Supplementary note: residue-level changes in a helical minibinder against the RNA methyltransferase RlmCD

The surface covered by the binder was a mixed one: a nonpolar patch built from strands and helices, with a positively charged arginine on either side and a polar, loop-rich edge near the end of the chain. It belongs to 23S rRNA (uracil-C(5))-methyltransferase RlmCD, an enzyme that methylates uracils in ribosomal RNA; the sequence shown may be one domain of it. All structures and binding outcomes in this note were computed by a structure prediction model, and none was measured. Whether any of these designs truly binds is unknown.

Target sequence: MARQGLRPDVVVLDPPRRGCAREALDAVIAMKAPRLVYVSCEPGTLARDLRYLAIRGYQVREVQPVDMFPWTHHVESIVLMTNSGLKGK

Starting binder sequence, 89 residues: SRVIRRIRIKLDIYQVNLEALKDKVRERNDKELLKIANDLEKQLLSLKSKVDAASESDPDPETEADLEKQLKDFISRQNKLIDKIDADQ

Co-folded model of the target and the binder:
């Protein structure tokens, strides 16, 4: 049985094109990690999931677009979000 | 231009975050914070318009560097708003 209440320093989200399930986002929020890194190649689901997280205390601090495969039109975006309320508590 | 495309990707993502910030500011009913958020939205939309115009004209490196500087200024100002919101908690 995994220990409940473990609080990592960083959680990495690297979902498929459909983005994160709502339950996955809720579980990540419940972990109360002060930092999230969201990796996405799909702008629509990225925007949806970022909006969900932003309402719930995580704010976008950095965005790094990465062209991993220049011969394609796909660009990965690496988004750093932080929850400042968790840092100093 | 790869530079222009990367700037546009960043702006789209920061716009999602700003929309969530405005919702948080409205919940606080704080006129000073709302004015800051509205000014940021005007800055973001103006910058998006400049990026669109530059993408049609194959901009020189000085134009690209200026747009990068404006993007950094926007990001810095949005981070200050986030910090003010957190400080008022």
């Amino acid at each position: 049985m995994a220990r409940q209440g473990l609080r990592p320093d960083v959680v990495v989200l690297d979902p498929p094109r459909r983005g994160c399930a709502r339950e996955a986002l809720d579980a990540v929020i419940a972990m109360k990690a002060p930092r999230l890194v969201y990796v996405s190649c799909e702008p629509g689901t990225l925007a949806r999931d970022l909006r969900y997280l932003a309402i719930r205390g995580y704010q976008v601090r950095e965005v790094q677009p990465v062209d991993m495969f220049p011969w394609t039109h796909h660009v990965e975006s690496i988004v750093l979000m932080t929850n400042s309320g968790l840092k100093g508590k | 231009s790869r530079v222009i495309r990367r700037i546009r990707i960043k702006l789209d993502i920061y716009q999602v975050n700003l929309e969530a910030l405005k919702d948080k500011v409205r919940e606080r009913n704080d006129k000073e914070l709302l004015k800051i958020a509205n000014d940021l939205e005007k800055q973001l939309l103006s910058l998006k318009s400049k990026v669109d115009a530059a993408s049609e004209s194959d901009p020189d490196p000085e134009t690209e560097a200026d747009l990068e500087k404006q993007l950094k200024d926007f990001i810095s100002r949005q981070n200050k708003l986030i910090d003010k919101i957190d400080a008022d908690q």

In the starting model, the binder's first helix lay across the target. Its Ile9, Lys10, Ile13 and Tyr14 faced the strand residues Val60, Val63 and Pro65 and their neighbors, while Val16 and Ala20 faced the helix containing target Leu50, Arg51 and Ala54. Binder Asn17 hydrogen-bonded to target Gln59. The third helix added Ile82, Asp83 and Asp86 near target Arg61 and Ser84. Each design below was compared with the parent sequence, meaning the best design so far.

The first design carried p.Lys10Arg and p.Asn17Gln, and its predicted binding call was unchanged relative to the parent sequence. Lys10, on the first helix, had packed on target Val63 and Pro65; Arg10 kept that packing and added a hydrogen bond to the backbone of Val63. Gln17 kept the contacts of Asn17 with target Gln59 and Val60. Nearby, however, Tyr14 lost its hydrogen bond to the backbone of target Arg61, and Ala20 and Leu21 lost their packing. The gain at position 10 may have offset these losses. The parent sequence was kept.

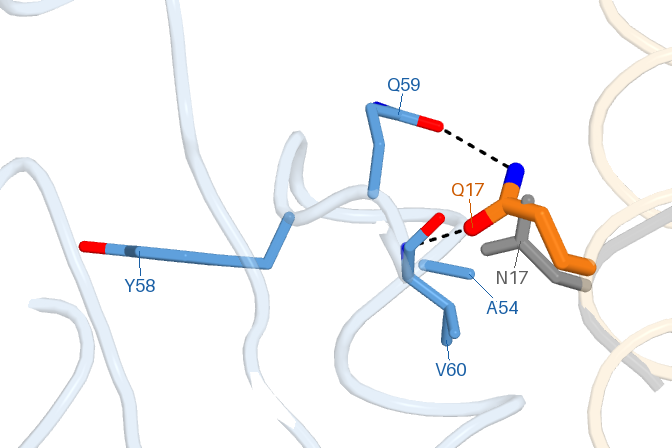
Close-up of p.Asn17Gln, with the old side chain in gray, the new one in orange and target residues Ala54, Tyr58, Gln59 and Val60 in blue. These views use one predicted model apiece and draw its polar contacts as dashes; the text follows the consensus of the predictions, so the two can differ.

The modeled complex suggested that p.Arg5His, versus the parent sequence, did not change binding to the target. Arg5 sat near the start of the first helix, at the margin of the interface, with only light contact to target His73 and Val75. His5 touched Val75 just as lightly. With so little contact before or after, a neutral prediction was unsurprising. The edit was not carried forward.

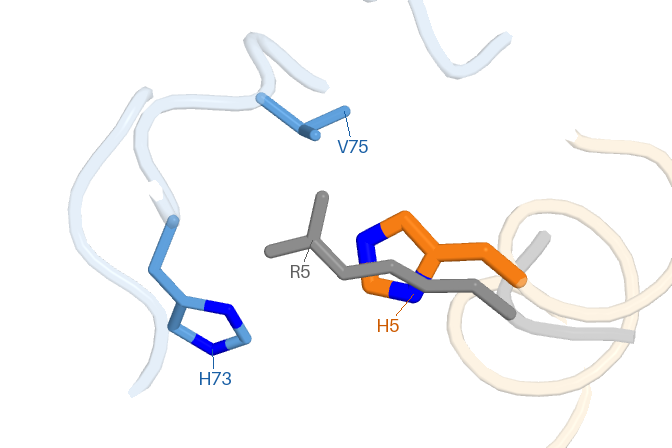
Close-up of p.Arg5His, with target residues His73 and Val75 drawn.

The edit p.Asn17Gln, now alone, was flagged as probably looser than the parent sequence. Asn17 lay mid-helix, bonded to target Gln59 and to the backbone of Val60. Gln17 kept both bonds and the packing, so the direct contacts did not explain the result. The differences lay beside it, where Tyr14 lost its hydrogen bond to the backbone of target Arg61 and Leu21 its packing on Gln59. Perhaps the longer side chain disturbed these neighbors. The parent sequence stayed as it was.

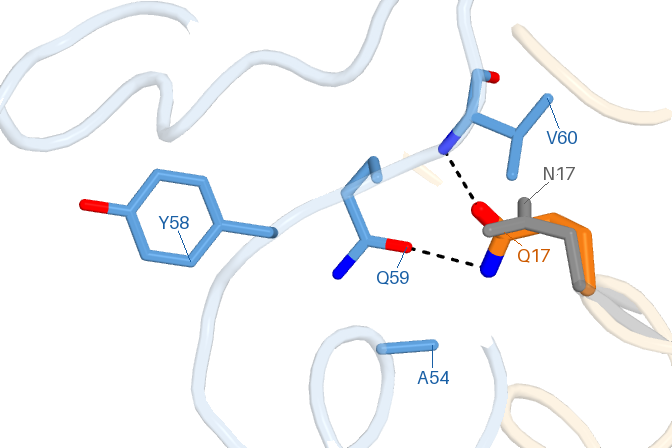
Close-up of p.Asn17Gln as a single edit, with target residues Ala54, Tyr58, Gln59 and Val60 drawn.

The next design combined p.Arg6Tyr and p.Ile85Met, and the predicted call was enhanced binding. Arg6, on the first helix, had packed on target Pro65. Tyr6 did the same and also hydrogen-bonded to the backbone of Asp67. On the third helix, neither Ile85 nor Met85 held a steady contact with the target. An aromatic ring that packs on proline while its hydroxyl forms a hydrogen bond could suit this spot, but the edits were never separated, so the gain belongs to the pair. Both were carried forward, and this design became the parent sequence.

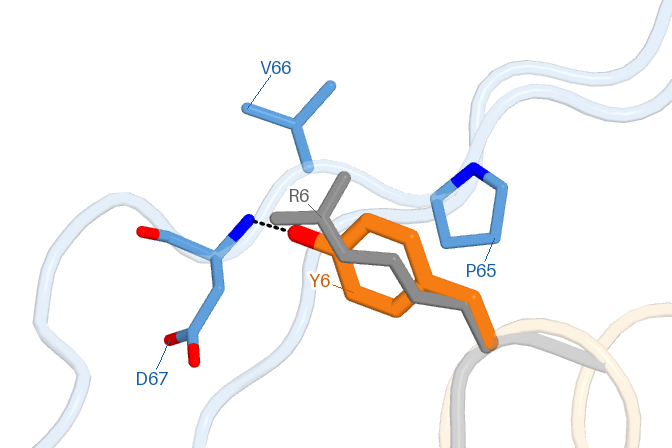
Close-up of p.Arg6Tyr, with target residues Pro65, Val66 and Asp67 drawn.

Given p.Ala20Ile and p.Lys24Asp, the binder was expected to bind the target no differently. Both positions lay in the second half of the first helix. Ala20 had packed only on target Ala54, whereas the bulkier Ile20 also reached Arg51 and Ile55. Lys24 had made only glancing contacts, and Asp24 formed a salt bridge with target Lys87, a pairing of opposite charges. Elsewhere, Val16 lost its packing on target Ala47 and Asp86 its bond to Ser84. Gains and losses may have balanced. Neither edit was kept.

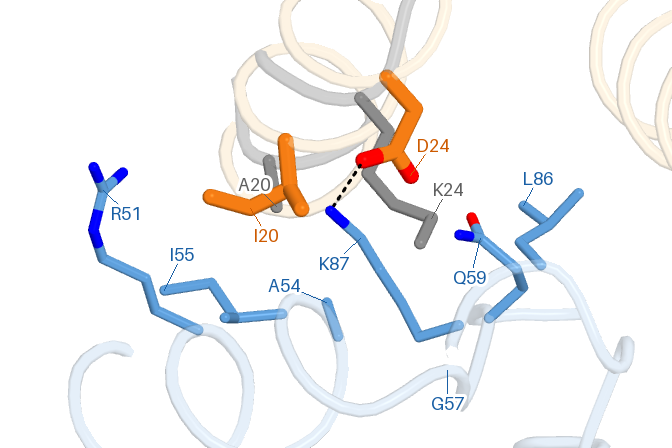
Close-up of p.Ala20Ile and p.Lys24Asp, with target residues Arg51, Ala54, Ile55, Gly57, Gln59, Leu86 and Lys87 drawn.

For p.Ile13Ala, the predicted binding call was weakened relative to the parent sequence. Ile13 sat at the center of the first helix's contact face, packed among target Leu46, Val60, Val63 and Val79. Ala13 only grazed Leu50, Val60 and Val63, and the bond between binder Asn17 and target Gln59 also disappeared. The likeliest reason is size: alanine is too small to fill the nonpolar space that isoleucine had occupied. The parent sequence was retained.

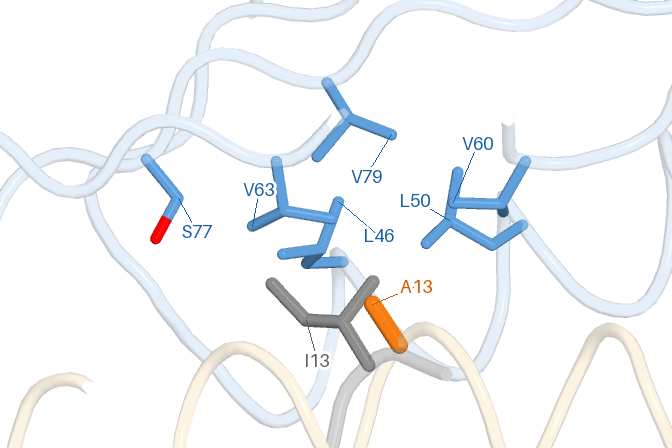
Close-up of p.Ile13Ala, with target residues Leu46, Leu50, Val60, Val63, Ser77 and Val79 drawn.

The modeled complex suggested that p.Leu21Gln, versus the parent sequence, loosened binding to the target. Leu21, on the first helix one turn after Asn17, had touched target Gln59 only lightly. Gln21 formed a hydrogen bond with that residue, but Asn17 lost its own bond to it. One polar contact seemingly replaced another, with a nonpolar side chain given up in the exchange. The edit was dropped.

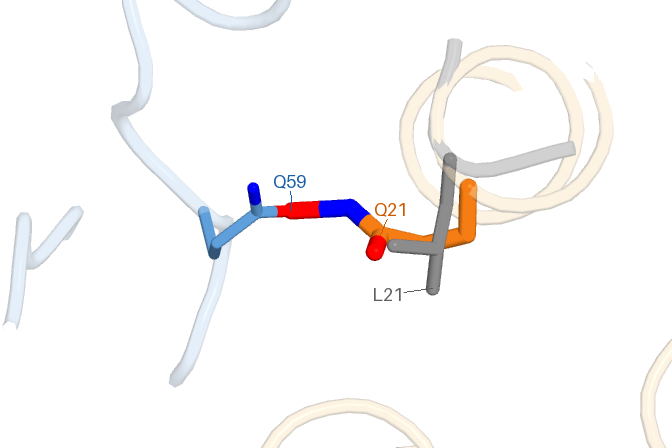
Close-up of p.Leu21Gln, with target residue Gln59 drawn.

The edit p.Val16Gln was flagged as probably looser than the parent sequence. Val16 faced the target's helical side, packing on Ala47 and Arg51. Gln16 held on to Ala47 alone and made no polar bond in return. A polar side chain probably gained little beside alanine. The salt bridge between binder Arg5 and target Asp67 was also lost, although Leu21 regained its packing on Gln59. The parent sequence did not change.

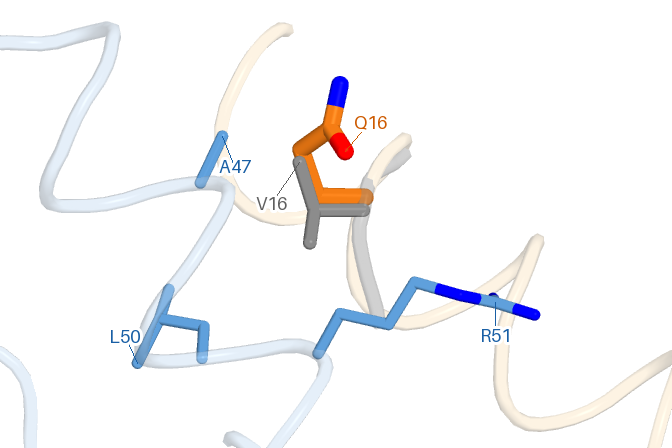
Close-up of p.Val16Gln, with target residues Ala47, Leu50 and Arg51 drawn.

With p.Lys10Val, the predicted call was no effect on binding. Lys10 had packed on target Val63 and Pro65, and Val10 packed on the same two residues. Around it, Tyr6 exchanged its hydrogen bond to the backbone of Asp67 for packing on Val75, and Ile9 lost its contact with Pro65. The charge of the lysine was apparently dispensable here, since its recorded contacts were all packing. Lys10 remained in the parent sequence.

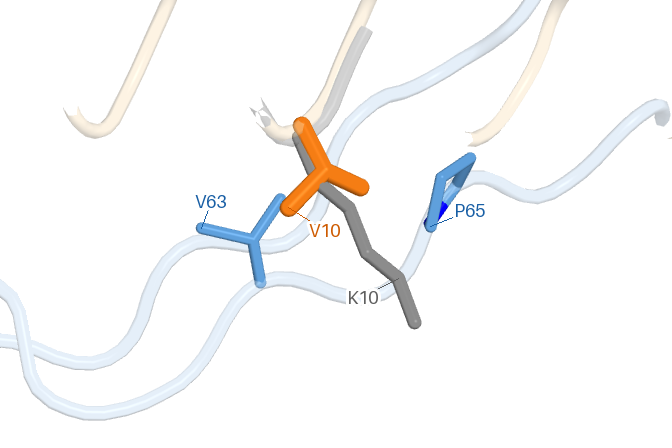
Close-up of p.Lys10Val, with target residues Val63 and Pro65 drawn.

Given p.Asn79Tyr, the binder was expected to bind the target worse. Asn79, near the start of the third helix's contact face, had only brushed target Val60 and Arg61. Tyr79 packed on Arg61 and hydrogen-bonded to its backbone, a local gain. Against that, Ile82 lost its packing on Arg61 and Asn17 its bond to Gln59. The bulky ring may have displaced better-placed neighbors. The edit was not adopted.

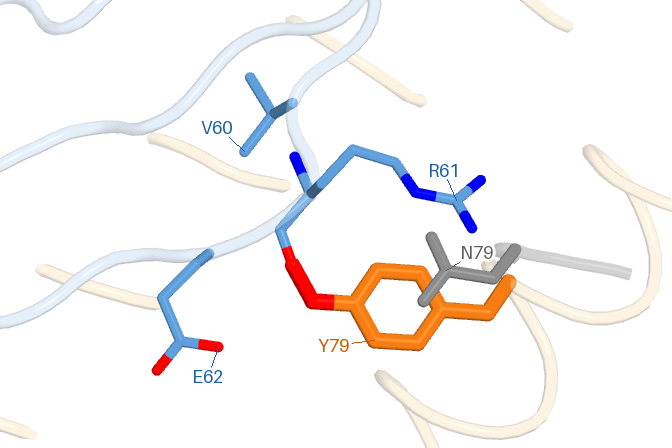
Close-up of p.Asn79Tyr, with target residues Val60, Arg61 and Glu62 drawn.

For p.Lys24Ile, the predicted binding call was improved relative to the parent sequence. Lys24, late in the first helix, had made only passing contact with target Ala54, Ile55, Gly57 and Gln59. Ile24 packed firmly on Ile55, Leu86 and Lys87. Glu27 then packed on Gly88 and hydrogen-bonded to the backbone of Lys89, and Leu21 packed on Gln59; the bond from Asp86 to Ser84 was lost. A nonpolar side chain probably suited Ile55 and Leu86 better than a charged one. As the only edit, it could be credited with the change. Ile24 joined Tyr6 and Met85 in the new parent sequence.

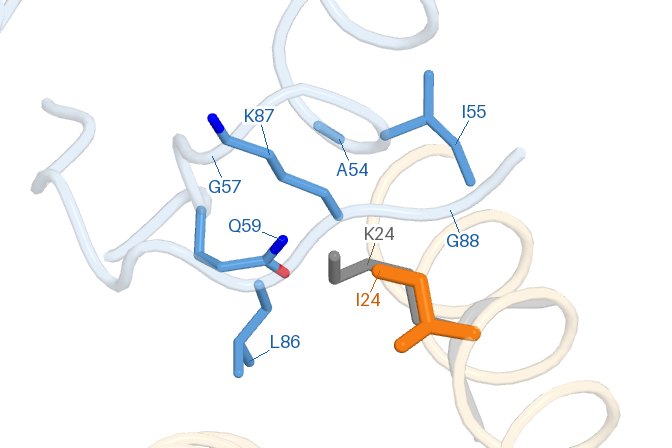
Close-up of p.Lys24Ile, with target residues Ala54, Ile55, Gly57, Gln59, Leu86, Lys87 and Gly88 drawn.

The modeled complex suggested that p.Asn17Trp, versus the parent sequence, loosened binding to the target by a large margin. Trp17 packed on target Ala54, Gln59 and Val60, but both hydrogen bonds made by Asn17 were gone. Tyr14 also lost its packing on Val60 and its bond to the backbone of Arg61. New bonds from Arg28 and Gln89 to the backbone of Lys87 did not rescue the prediction. The large ring system was presumably too big for a place where a small polar side chain had fitted. Asn17 was retained.

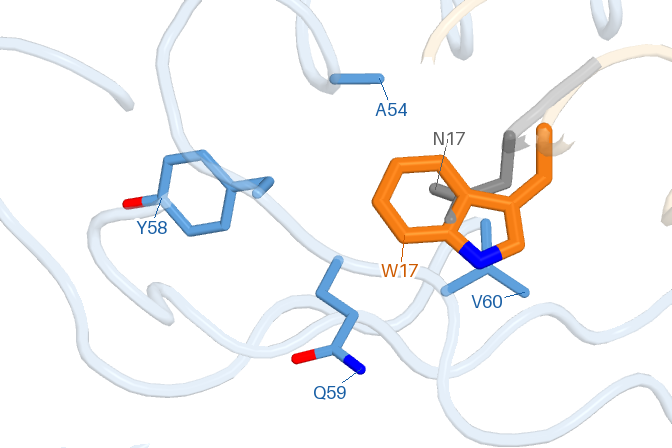
Close-up of p.Asn17Trp, with target residues Ala54, Tyr58, Gln59 and Val60 drawn.

The paired edits p.Ile13Val and p.Tyr14Phe were flagged as probably indistinguishable from the parent sequence. Val13 kept its packing on target Val60, Val63 and Val79 but lost Leu46. Phe14 still packed on Val60, Arg61 and Val63, without the hydroxyl that had bonded to the backbone of Arg61. Most of the nonpolar contact survived, which may be why little changed. Neither edit was carried forward.

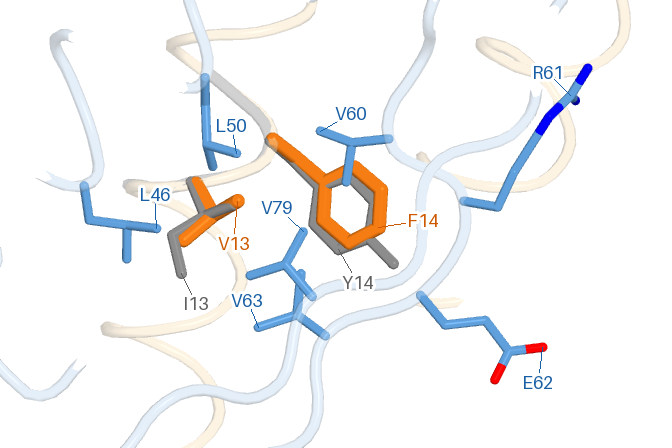
Close-up of p.Ile13Val and p.Tyr14Phe, with target residues Leu46, Leu50, Val60, Arg61, Glu62, Val63 and Val79 drawn.

With p.Ile82Tyr, the predicted call was strongly reduced binding. Ile82, on the third helix, had packed on target Gln59 and Arg61. Tyr82 kept both, added packing on Ser84 and Leu86, and hydrogen-bonded to Ser84. Asn17 lost its packing on Gln59, and Asn79 its bond to Arg61. These losses looked too small to explain so large a drop, and the contacts left it unresolved. The parent sequence was unchanged.

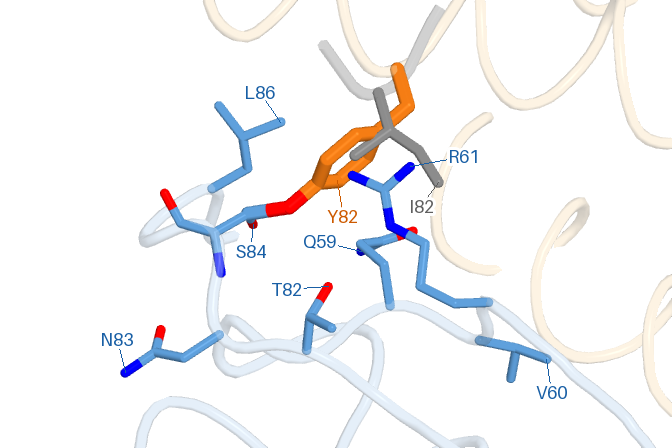
Close-up of p.Ile82Tyr, with target residues Gln59, Val60, Arg61, Thr82, Asn83, Ser84 and Leu86 drawn.

Given p.Leu21Tyr, the binder was expected to bind the target far worse. Leu21 had packed on target Gln59; Tyr21 left that residue and packed on Leu86 instead. Several neighbors lost contacts too: Val16 with Leu50, Glu27 with Gly88, and Asn79 with Arg61. The larger, aromatic side chain probably did not fit where leucine had. Leu21 was kept.

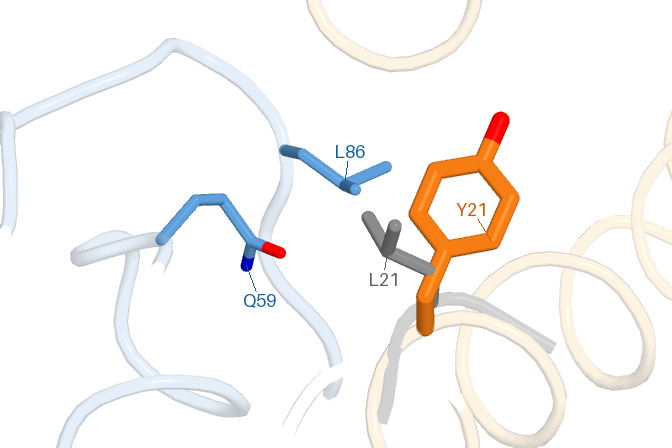
Close-up of p.Leu21Tyr, with target residues Gln59 and Leu86 drawn.

For p.Glu19Met combined with p.Ile24Gln, the predicted binding call was heavily weakened relative to the parent sequence. Glu19 had barely met target Arg51, and Met19 had no steady contact. Gln24 formed a hydrogen bond to the backbone of Ala54 but lost the packing of Ile24 on Ile55, Leu86 and Lys87, and Glu27 let go of Gly88 and Lys89. Loss of nonpolar packing at position 24 is a plausible cause, though the two edits were not tested apart. Neither was adopted.

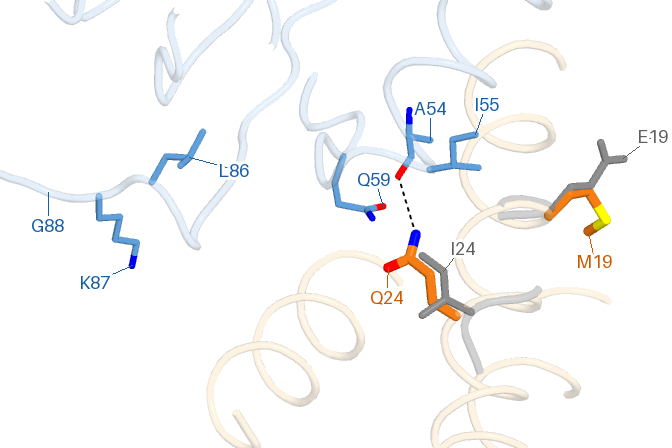
Close-up of p.Ile24Gln and p.Glu19Met, with target residues Ala54, Ile55, Gln59, Leu86, Lys87 and Gly88 drawn.

The best design overall was therefore the starting sequence with p.Arg6Tyr, p.Ile85Met and p.Lys24Ile. It was predicted to bind far better than the starting design, through a confidently modeled interface.

Final binder sequence: SRVIRYIRIKLDIYQVNLEALKDIVRERNDKELLKIANDLEKQLLSLKSKVDAASESDPDPETEADLEKQLKDFISRQNKLIDKMDADQ

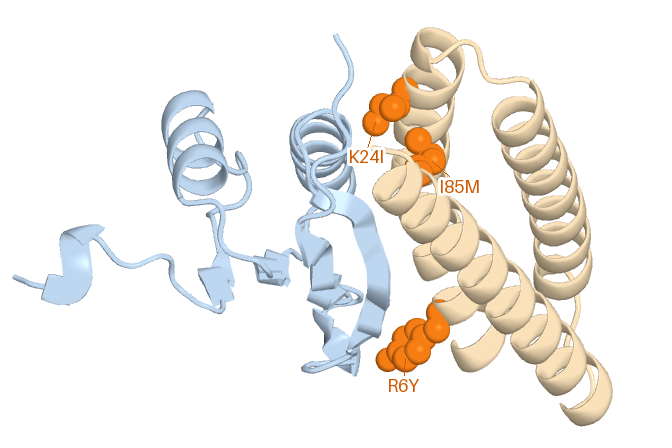
The whole final complex, with the target in pale blue, the binder in pale orange and the side chains that differ from the start as orange spheres.

Taken together, the predictions favored a first helix that presents a nonpolar face to this target. Position 13 needed a branched nonpolar side chain: alanine was predicted to weaken binding, while valine, tested only alongside p.Tyr14Phe, was tolerated. Valine at position 16 and leucine at position 21 were favored over glutamine, and tyrosine at 21 was worse still. Position 24 favored isoleucine, which could pack on target Ile55 and Leu86; aspartate, tried there with p.Ala20Ile, brought no gain over lysine despite its salt bridge. Position 17 called for a small polar side chain able to bond with target Gln59. Tryptophan there was strongly disfavored, and glutamine was disfavored alone but neutral beside p.Lys10Arg. Tyrosine at position 6 looked favorable near Pro65 and Asp67, with the caution that it arrived with Met85. Positions 5 and 10 appeared tolerant. On the third helix, the predictions favored keeping Asn79 and Ile82 and avoiding tyrosine at either. More broadly, an added hydrogen bond or a larger ring was no assurance of a better prediction when neighboring contacts were lost.